# Designing a minibinder against the Tannerella lipoprotein Tanf_09445

An exposed β-strand poses a double chemical problem. Its backbone offers hydrogen bonds to any well-aligned partner, but recognition also depends on the surrounding side chains, here a mixture of hydrophobic, polar and charged groups. Our site lies on Tanf_09445, a putative lipoprotein from Tannerella, and our binder has 80 residues.

Target sequence: MKQKIILWIGALLLLTAGTGCEKNKDYEVPTQLTGTRWELAGIVDAKTGKITPLAPKGCYGFKFISETEAKGGTVLNQMTVHLTTPPFIGIVTMIGDEENGDAALFYRIIKTLESYTWEKNELKFFYDNKQYYLLYKYSKP

Starting binder: MLEEMKERMLARGREYAREFGDDRPKATVDEEDHVATVEVYDRKGRRHAAEIYVPDGVTLDQFDRALDIAFDDLRRQRRQ

A model of the two together, with the target as the first chain:
């Protein structure tokens, strides 16, 4: 009885908790890719579900310019994404010093991408025989 | 095909590099990894490079379009 009451109250509090924008804000689910921005949440181990974010945050995002093409960058560089054939990164342009740390790791990973999925507000780019993926979350314009 | 790709990369690289007063680009094609790379150095010694994925069966026309996109992106990136 106590256990059921606690679970019910928890669910009820989630349903009736304040009307703050963050709590009542439904994730906007894009119906098309063109014009949308996506931010890297991290690397996911597909077996365990563990997510590891990359530093610095906010530096690995893309904005789609069509249903198959996006432009983005890292700390020091720019890249073009093409969703047509793996590894989906068709052109990478660089000016200046080479990336280091997590940005350098990111550049090594994107050359090995095998497949991707898009589902609601998530884009997943798989590598290493689908053992890992880059998890991207939809970010409002 | 490989030598023509390098010639196209070098020609575009020289055109781009003339904007800095240096027209000595370098071009490589890694057939195993399917990556073509063209690079130039500006007067401050900074490297300007484009890496282009080159799948089997790419035509020279498709490659030329990829080079145009790459150098347009480099010019845009440089202006920011």
């Amino acid at each position: 009885m106590k256990q059921k009451i606690i679970l019910w109250i928890g669910a009820l509090l989630l349903l009736t908790a304040g009307t703050g924008c963050e709590k009542n804000k439904d994730y906007e689910v894009p119906t098309q890719l063109t014009g949308t921005r996506w931010e890297l949440a991290g690397i996911v181990d597909a077996k365990t579900g563990k997510i590891t974010p990359l530093a610095p945050k906010g530096c690995y995002g893309f904005k789609f310019i069509s249903e198959t093409e996006a432009k983005g960058g890292t700390v020091l560089n720019q890249m073009t994404v093409h969703l047509t054939t793996p590894p989906f990164i068709g052109i990478v342009t660089m000016i200046g010093d080479e990336e280091n740390g997590d940005a350098a790791l990111f550049y090594r990973i994107i050359k090995t991408l095998e497949s991707y999925t898009w589902e609601k507000n998530e884009l997943k780019f798989f590598y290493d025989n689908k053992q890992y993926y880059l998890l991207y979350k939809y970010s409002k314009p | 095909m490989l030598e023509e790709m390098k010639e196209r990369m070098l020609a575009r690289g020289r055109e781009y590099a003339r904007e800095f007063g240096d027209d000595r680009p370098k071009a490589t094609v890694d057939e195993e990894d399917h990556v073509a790379t063209v690079e130039v150095y500006d007067r401050k010694g900074r490297r300007h490079a484009a890496e282009i994925y080159v799948p089997d069966g790419v035509t020279l026309d498709q490659f030329d379009r990829a080079l145009d996109i790459a150098f347009d992106d480099l010019r845009r990136q440089r202006r920011q």

All structures and binding effects here come from a prediction model, not from laboratory measurement.

Initially, the binder's third strand pairs with target G90, V92, M94 and G96, while its second helix covers target I91, T93 and I95. Each trial mutates the baseline, the best design so far. Residues belong to the binder unless assigned to the target.

## 1. H48D

H48, on the third strand, rests against target I95. Against the baseline, H48D likely loses on predicted binding. The model finds no reliable placement for this variant, plausibly because a short, charged aspartate covers a hydrophobic side chain poorly.

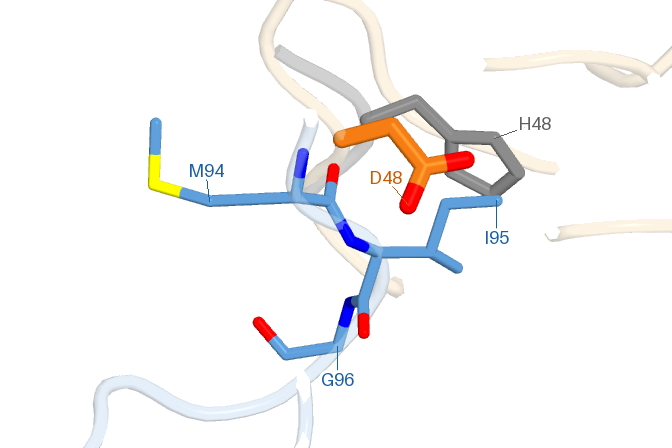
H48D overlaid on the baseline pose near target M94, I95 and G96, with the old side chain gray, the new one orange and target residues blue. These views use one predicted model apiece and draw its polar contacts as dashes; the text goes by what most predictions agree on, which may be fewer bonds.

## 2. R47Y+L74F+R78V

Strand residue R47 shares a backbone hydrogen bond with target G96. On the second helix, L74 touches target T93 and I95, and R78 also meets that isoleucine. The modelled variant looks like neither a better nor a worse binder than the baseline, and is not adopted.

The pose shifts: Y47 retains the backbone bond, F74 keeps only target T93, and V78 has no lasting partner. New contacts, including V35 with target K111, may compensate.

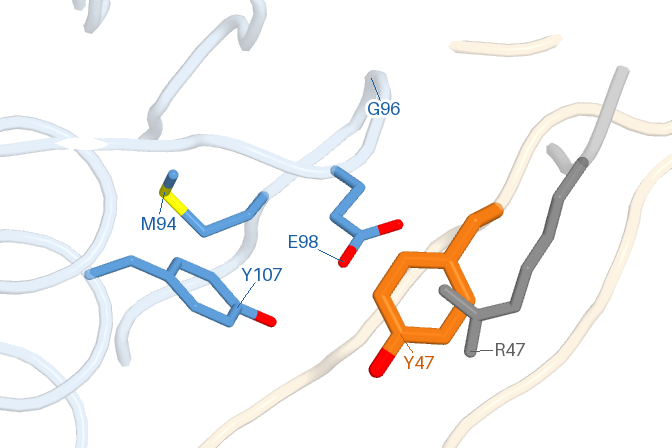
R47Y beside target M94, G96, E98 and Y107.

## 3. A70I

A70, on the second helix, only grazes target I91 and T93. In terms of predicted binding, A70I presumably makes the binder inferior to the baseline. No dependable complex emerges. Isoleucine branches close to the backbone and may fit this space badly.

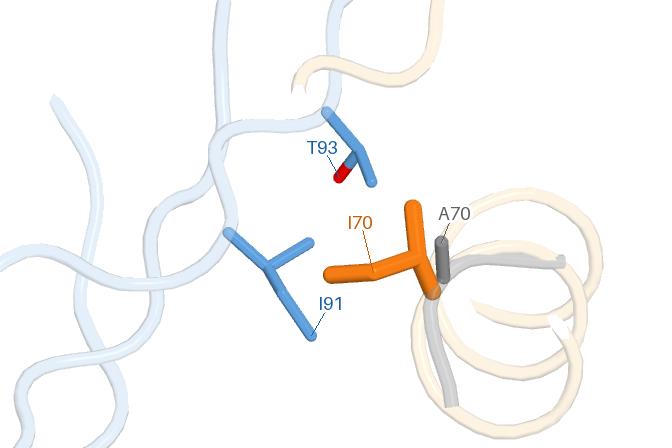
A70I overlaid on the baseline pose near target I91 and T93.

## 4. I69V+D73R+L74F

Along the same helix, I69 contacts target I91, D73 forms a salt bridge with target K71, and L74 covers target T93 and I95. Computed affinity following these mutations turns out lower, and the pose is uncertain. Reversing the charge beside a lysine is a reasonable suspect, but its effect is not isolated.

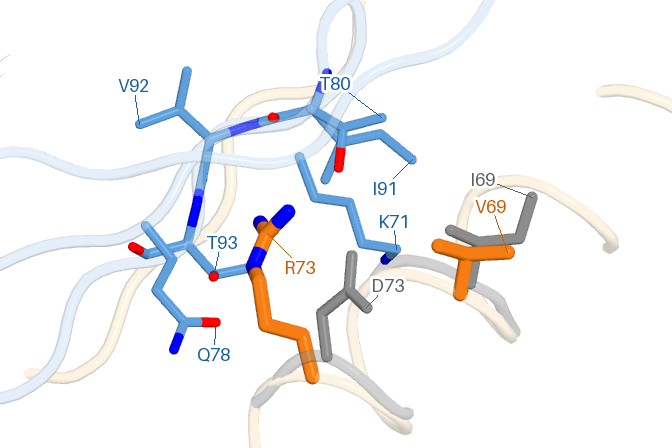
D73R and I69V overlaid on the baseline pose near target K71, T80, I91 and T93.

## 5. L74R

Here L74, lying over target T93 and I95, changes alone. Against the baseline, L74R is predicted to lose on binding. The model cannot settle on a pose, probably because burying a charge on this largely nonpolar patch is costly.

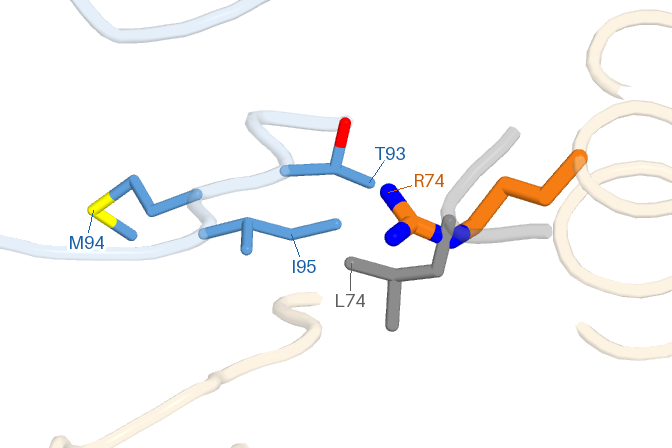
L74R overlaid on the baseline pose near target T93, M94 and I95.

## 6. A66Q

Helix residue A66 lightly brushes target I91. In the model, A66Q looks like a worse binder than the baseline. Its placement is unresolved; a longer, polar side chain may lack both room and a hydrogen-bond partner here.

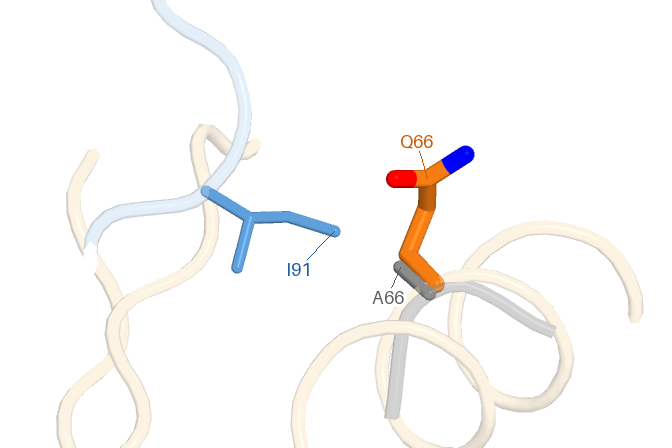
A66Q overlaid on the baseline pose near target I91.

## 7. E51T

Strand residue E51 pairs with the backbone of target V92, touches target M94 and forms a salt bridge with target K111. For binding, E51T is expected to make the design superior, and it becomes the baseline.

T51 keeps the backbone bond and leans against target K111. The pose shifts, bringing Y53 and P55 onto target F88, and V58 onto target I89. A shorter side chain may allow a fit worth more than the lost salt bridge.

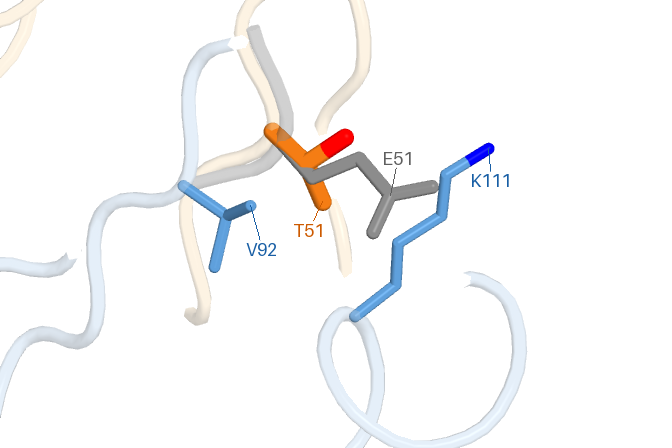
E51T near target V92 and K111, with the old binder overlaid on the new pose.

## 8. R46Q+D56W+A70F

Strand residue R46 skims target I95, G96 and D97, loop residue D56 has no stable partner, and A70 grazes target I91 and T93. Predicted affinity following these mutations turns out far lower, with no trustworthy pose. Phenylalanine may crowd the helix interface, although any of the three could contribute.

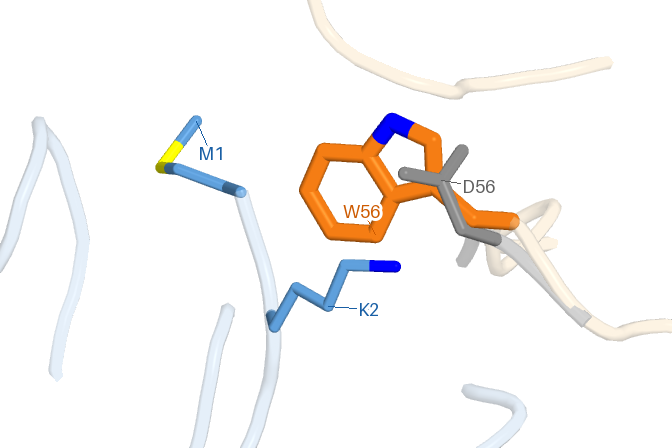
D56W overlaid on the baseline pose near target M1 and K2.

## 9. A70L

A70 still sits just within reach of target I91 and T93. Against the baseline, A70L likely ties on modelled binding, so alanine stays.

L70 gains contact with target I91 while A66 loses it, suggesting an even trade. Leucine may suit the helix better than isoleucine, though the two are tested on different baselines.

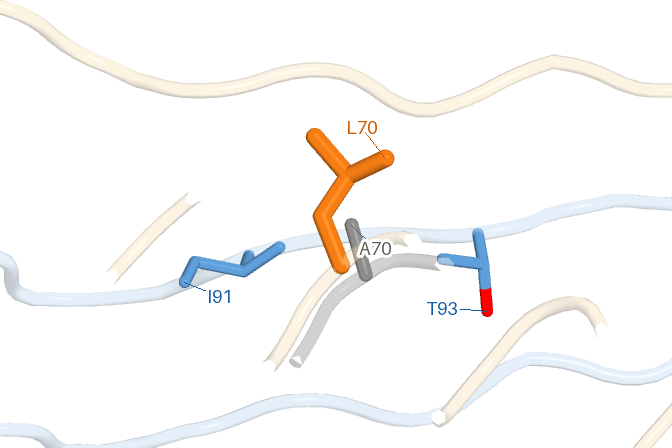
A70L beside target I91 and T93.

## 10. Y53R

Y53, on the third strand, lies against target F88 and G90 and pairs with the glycine's backbone. The Y53R variant looks like a far better binder in the prediction, and is carried forward.

R53 preserves the pairing, reaches target T112 and E114, and hydrogen-bonds to the threonine's backbone. Arginine's length and hydrogen-bond donors probably explain the gain. Its charge may also suit the nearby glutamate.

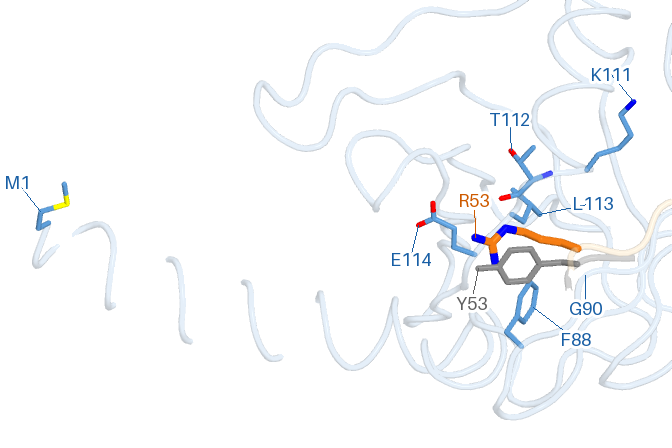
Y53R among target F88, G90, T112 and E114.

## 11. T51S+D73N+Q77F

T51 contacts target V92 and K111. On the helix, D73 now hydrogen-bonds to target H82 and T93, while Q77 bonds to target T80 and T93 and touches target I95. In terms of computed binding, these mutations make the binder far inferior to the baseline.

No convincing pose remains. Phenylalanine cannot supply glutamine's hydrogen bonds, so a disrupted polar network is plausible, but the effects are confounded.

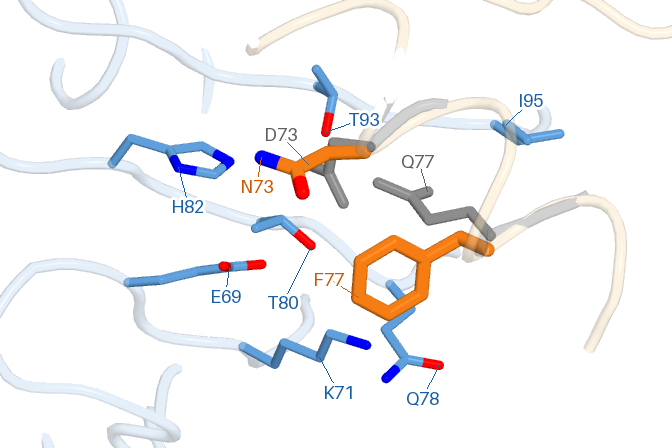
D73N and Q77F overlaid on the baseline pose near target T80, H82, T93 and I95.

## 12. A49V+Q77R+R78Y

Strand residue A49 pairs with the backbone of target M94, Q77 bonds to target T80 and T93, and R78 scarcely reaches target I95. Modelled affinity following these mutations turns out much lower. Without a reliable complex, contacts cannot tell us which is responsible.

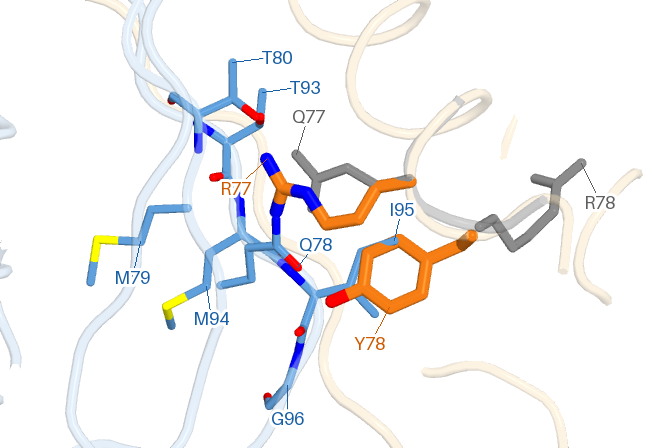
Q77R and R78Y overlaid on the baseline pose near target T80, T93 and I95.

## 13. Q77R

Now Q77, which bridges target T80 and T93, changes alone. Against the baseline, Q77R likely loses heavily on predicted binding, and the pose is again undefined.

This mutation could thus account for the previous result. Glutamine's amide both donates and accepts hydrogen bonds, whereas the longer arginine only donates, which may mismatch the threonine pair.

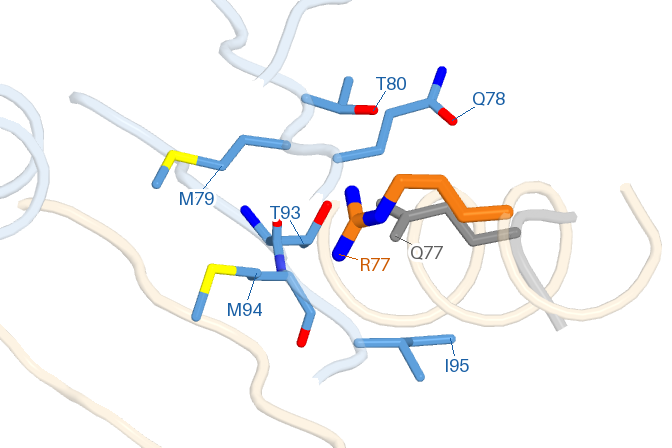
Q77R overlaid on the baseline pose near target Q78, T80, T93 and I95.

## 14. E3D+A49V+Q77R

E3, on the first helix, has no persistent target contact; A49 pairs with target M94, and Q77 bonds to target T80 and T93. The computed variant looks like a far worse binder than the baseline. It cannot be placed reliably, and Q77R is probably explanation enough.

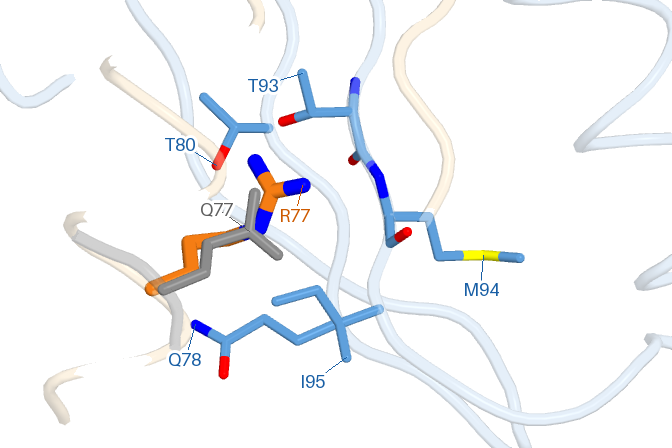
Q77R overlaid on the baseline pose near target T80, T93, M94 and I95.

## 15. D73G

D73 touches target T80 and hydrogen-bonds to target H82 and T93, but lies near the like charge of target E69. For binding, D73G is predicted to make the design far inferior to the baseline.

No clear pose survives. Glycine removes the side-chain bonds and tends to weaken helices, costs that apparently outweigh any relief from repulsion.

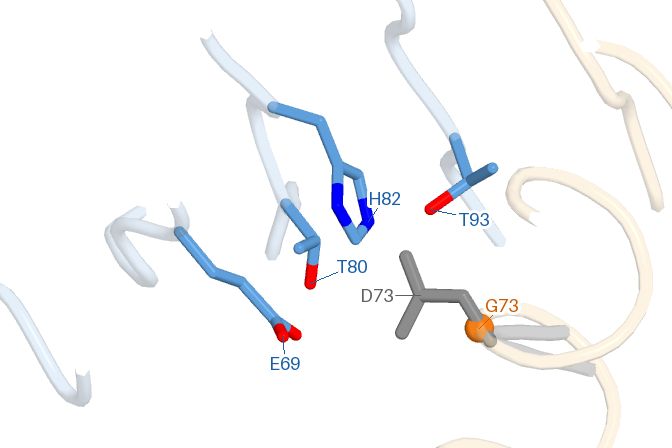
D73G overlaid on the baseline pose near target E69, T80, H82 and T93.

## 16. A36L+A49V+R78Y

A36, on the second strand, makes no regular target contact, A49 pairs with target M94, and R78 brushes target I95. Predicted affinity turns out higher, and all three mutations join the baseline.

Their own contacts are essentially unchanged and do not explain the gain. Elsewhere, D33 meets target T112, P55 meets target I89, and T51 adds a hydrogen bond to the backbone of target V92, while R47 loses one to target Y107. Valine's preference for strands might help, but no single mutation earns the credit.

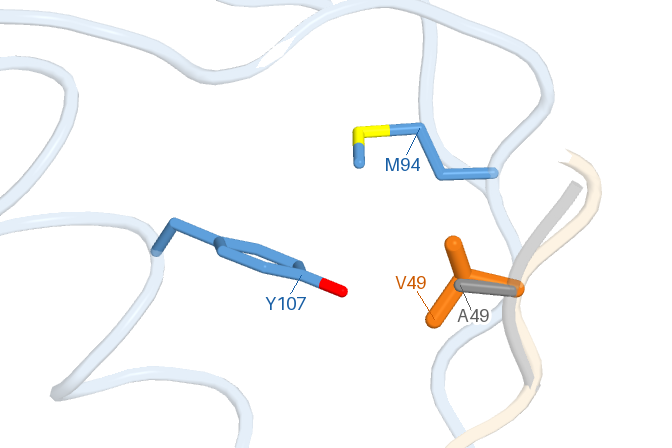
A49V beside target M94 and Y107.

## 17. T51S

T51 bonds to the backbone of target V92 through both its backbone and its hydroxyl, and touches target K111. Against the baseline, T51S likely ties on computed binding, so threonine stays.

Serine keeps the strand pairing and the lysine contact, suggesting that threonine's methyl group and extra hydrogen bond matter little.

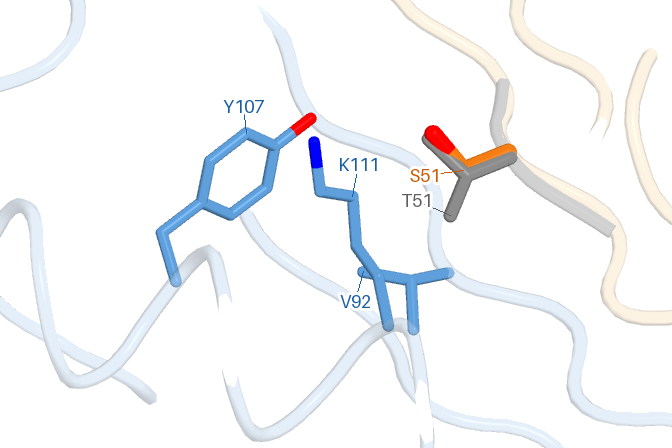
T51S beside target V92, Y107 and K111.

## What this target wants from a binder

The best design carries A36L+A49V+E51T+Y53R+R78Y. It is predicted to bind far better than the starting design, with a confidently modelled interface.

Final binder: MLEEMKERMLARGREYAREFGDDRPKATVDEEDHVLTVEVYDRKGRRHVATIRVPDGVTLDQFDRALDIAFDDLRRQYRQ

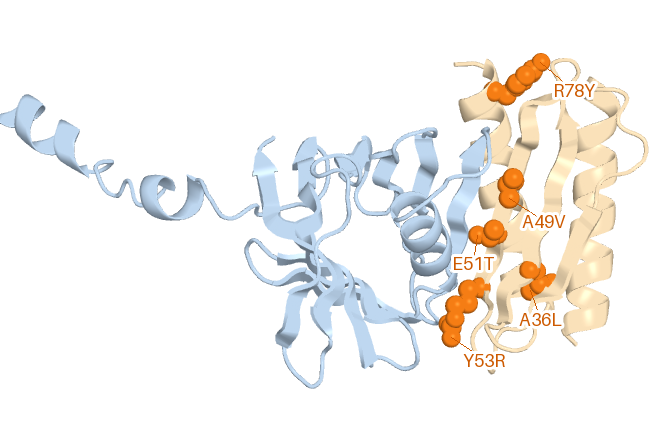
The final complex, with the target pale blue, the binder pale orange and side chains that differ from the start as orange spheres.

The predictions favor a strand whose positions 47, 49, 51 and 53 pair with target G96, M94, V92 and G90. Along it, they prefer a small threonine or serine at 51, beside target K111, and arginine at 53, reaching target T112 and E114. Valine at 49 is supported only together with L36 and Y78.

On the helix, they favor nonpolar A66, I69 and L74 over target I91, T93 and I95, with D73 and Q77 supplying hydrogen bonds to target T80, H82 and T93. Position 70 accepts alanine or leucine.

The substitutions to avoid, by these predictions, are aspartate at 48, glutamine at 66, isoleucine at 70, arginine at 74 and especially those that disrupt the hydrogen bonds of D73 or Q77.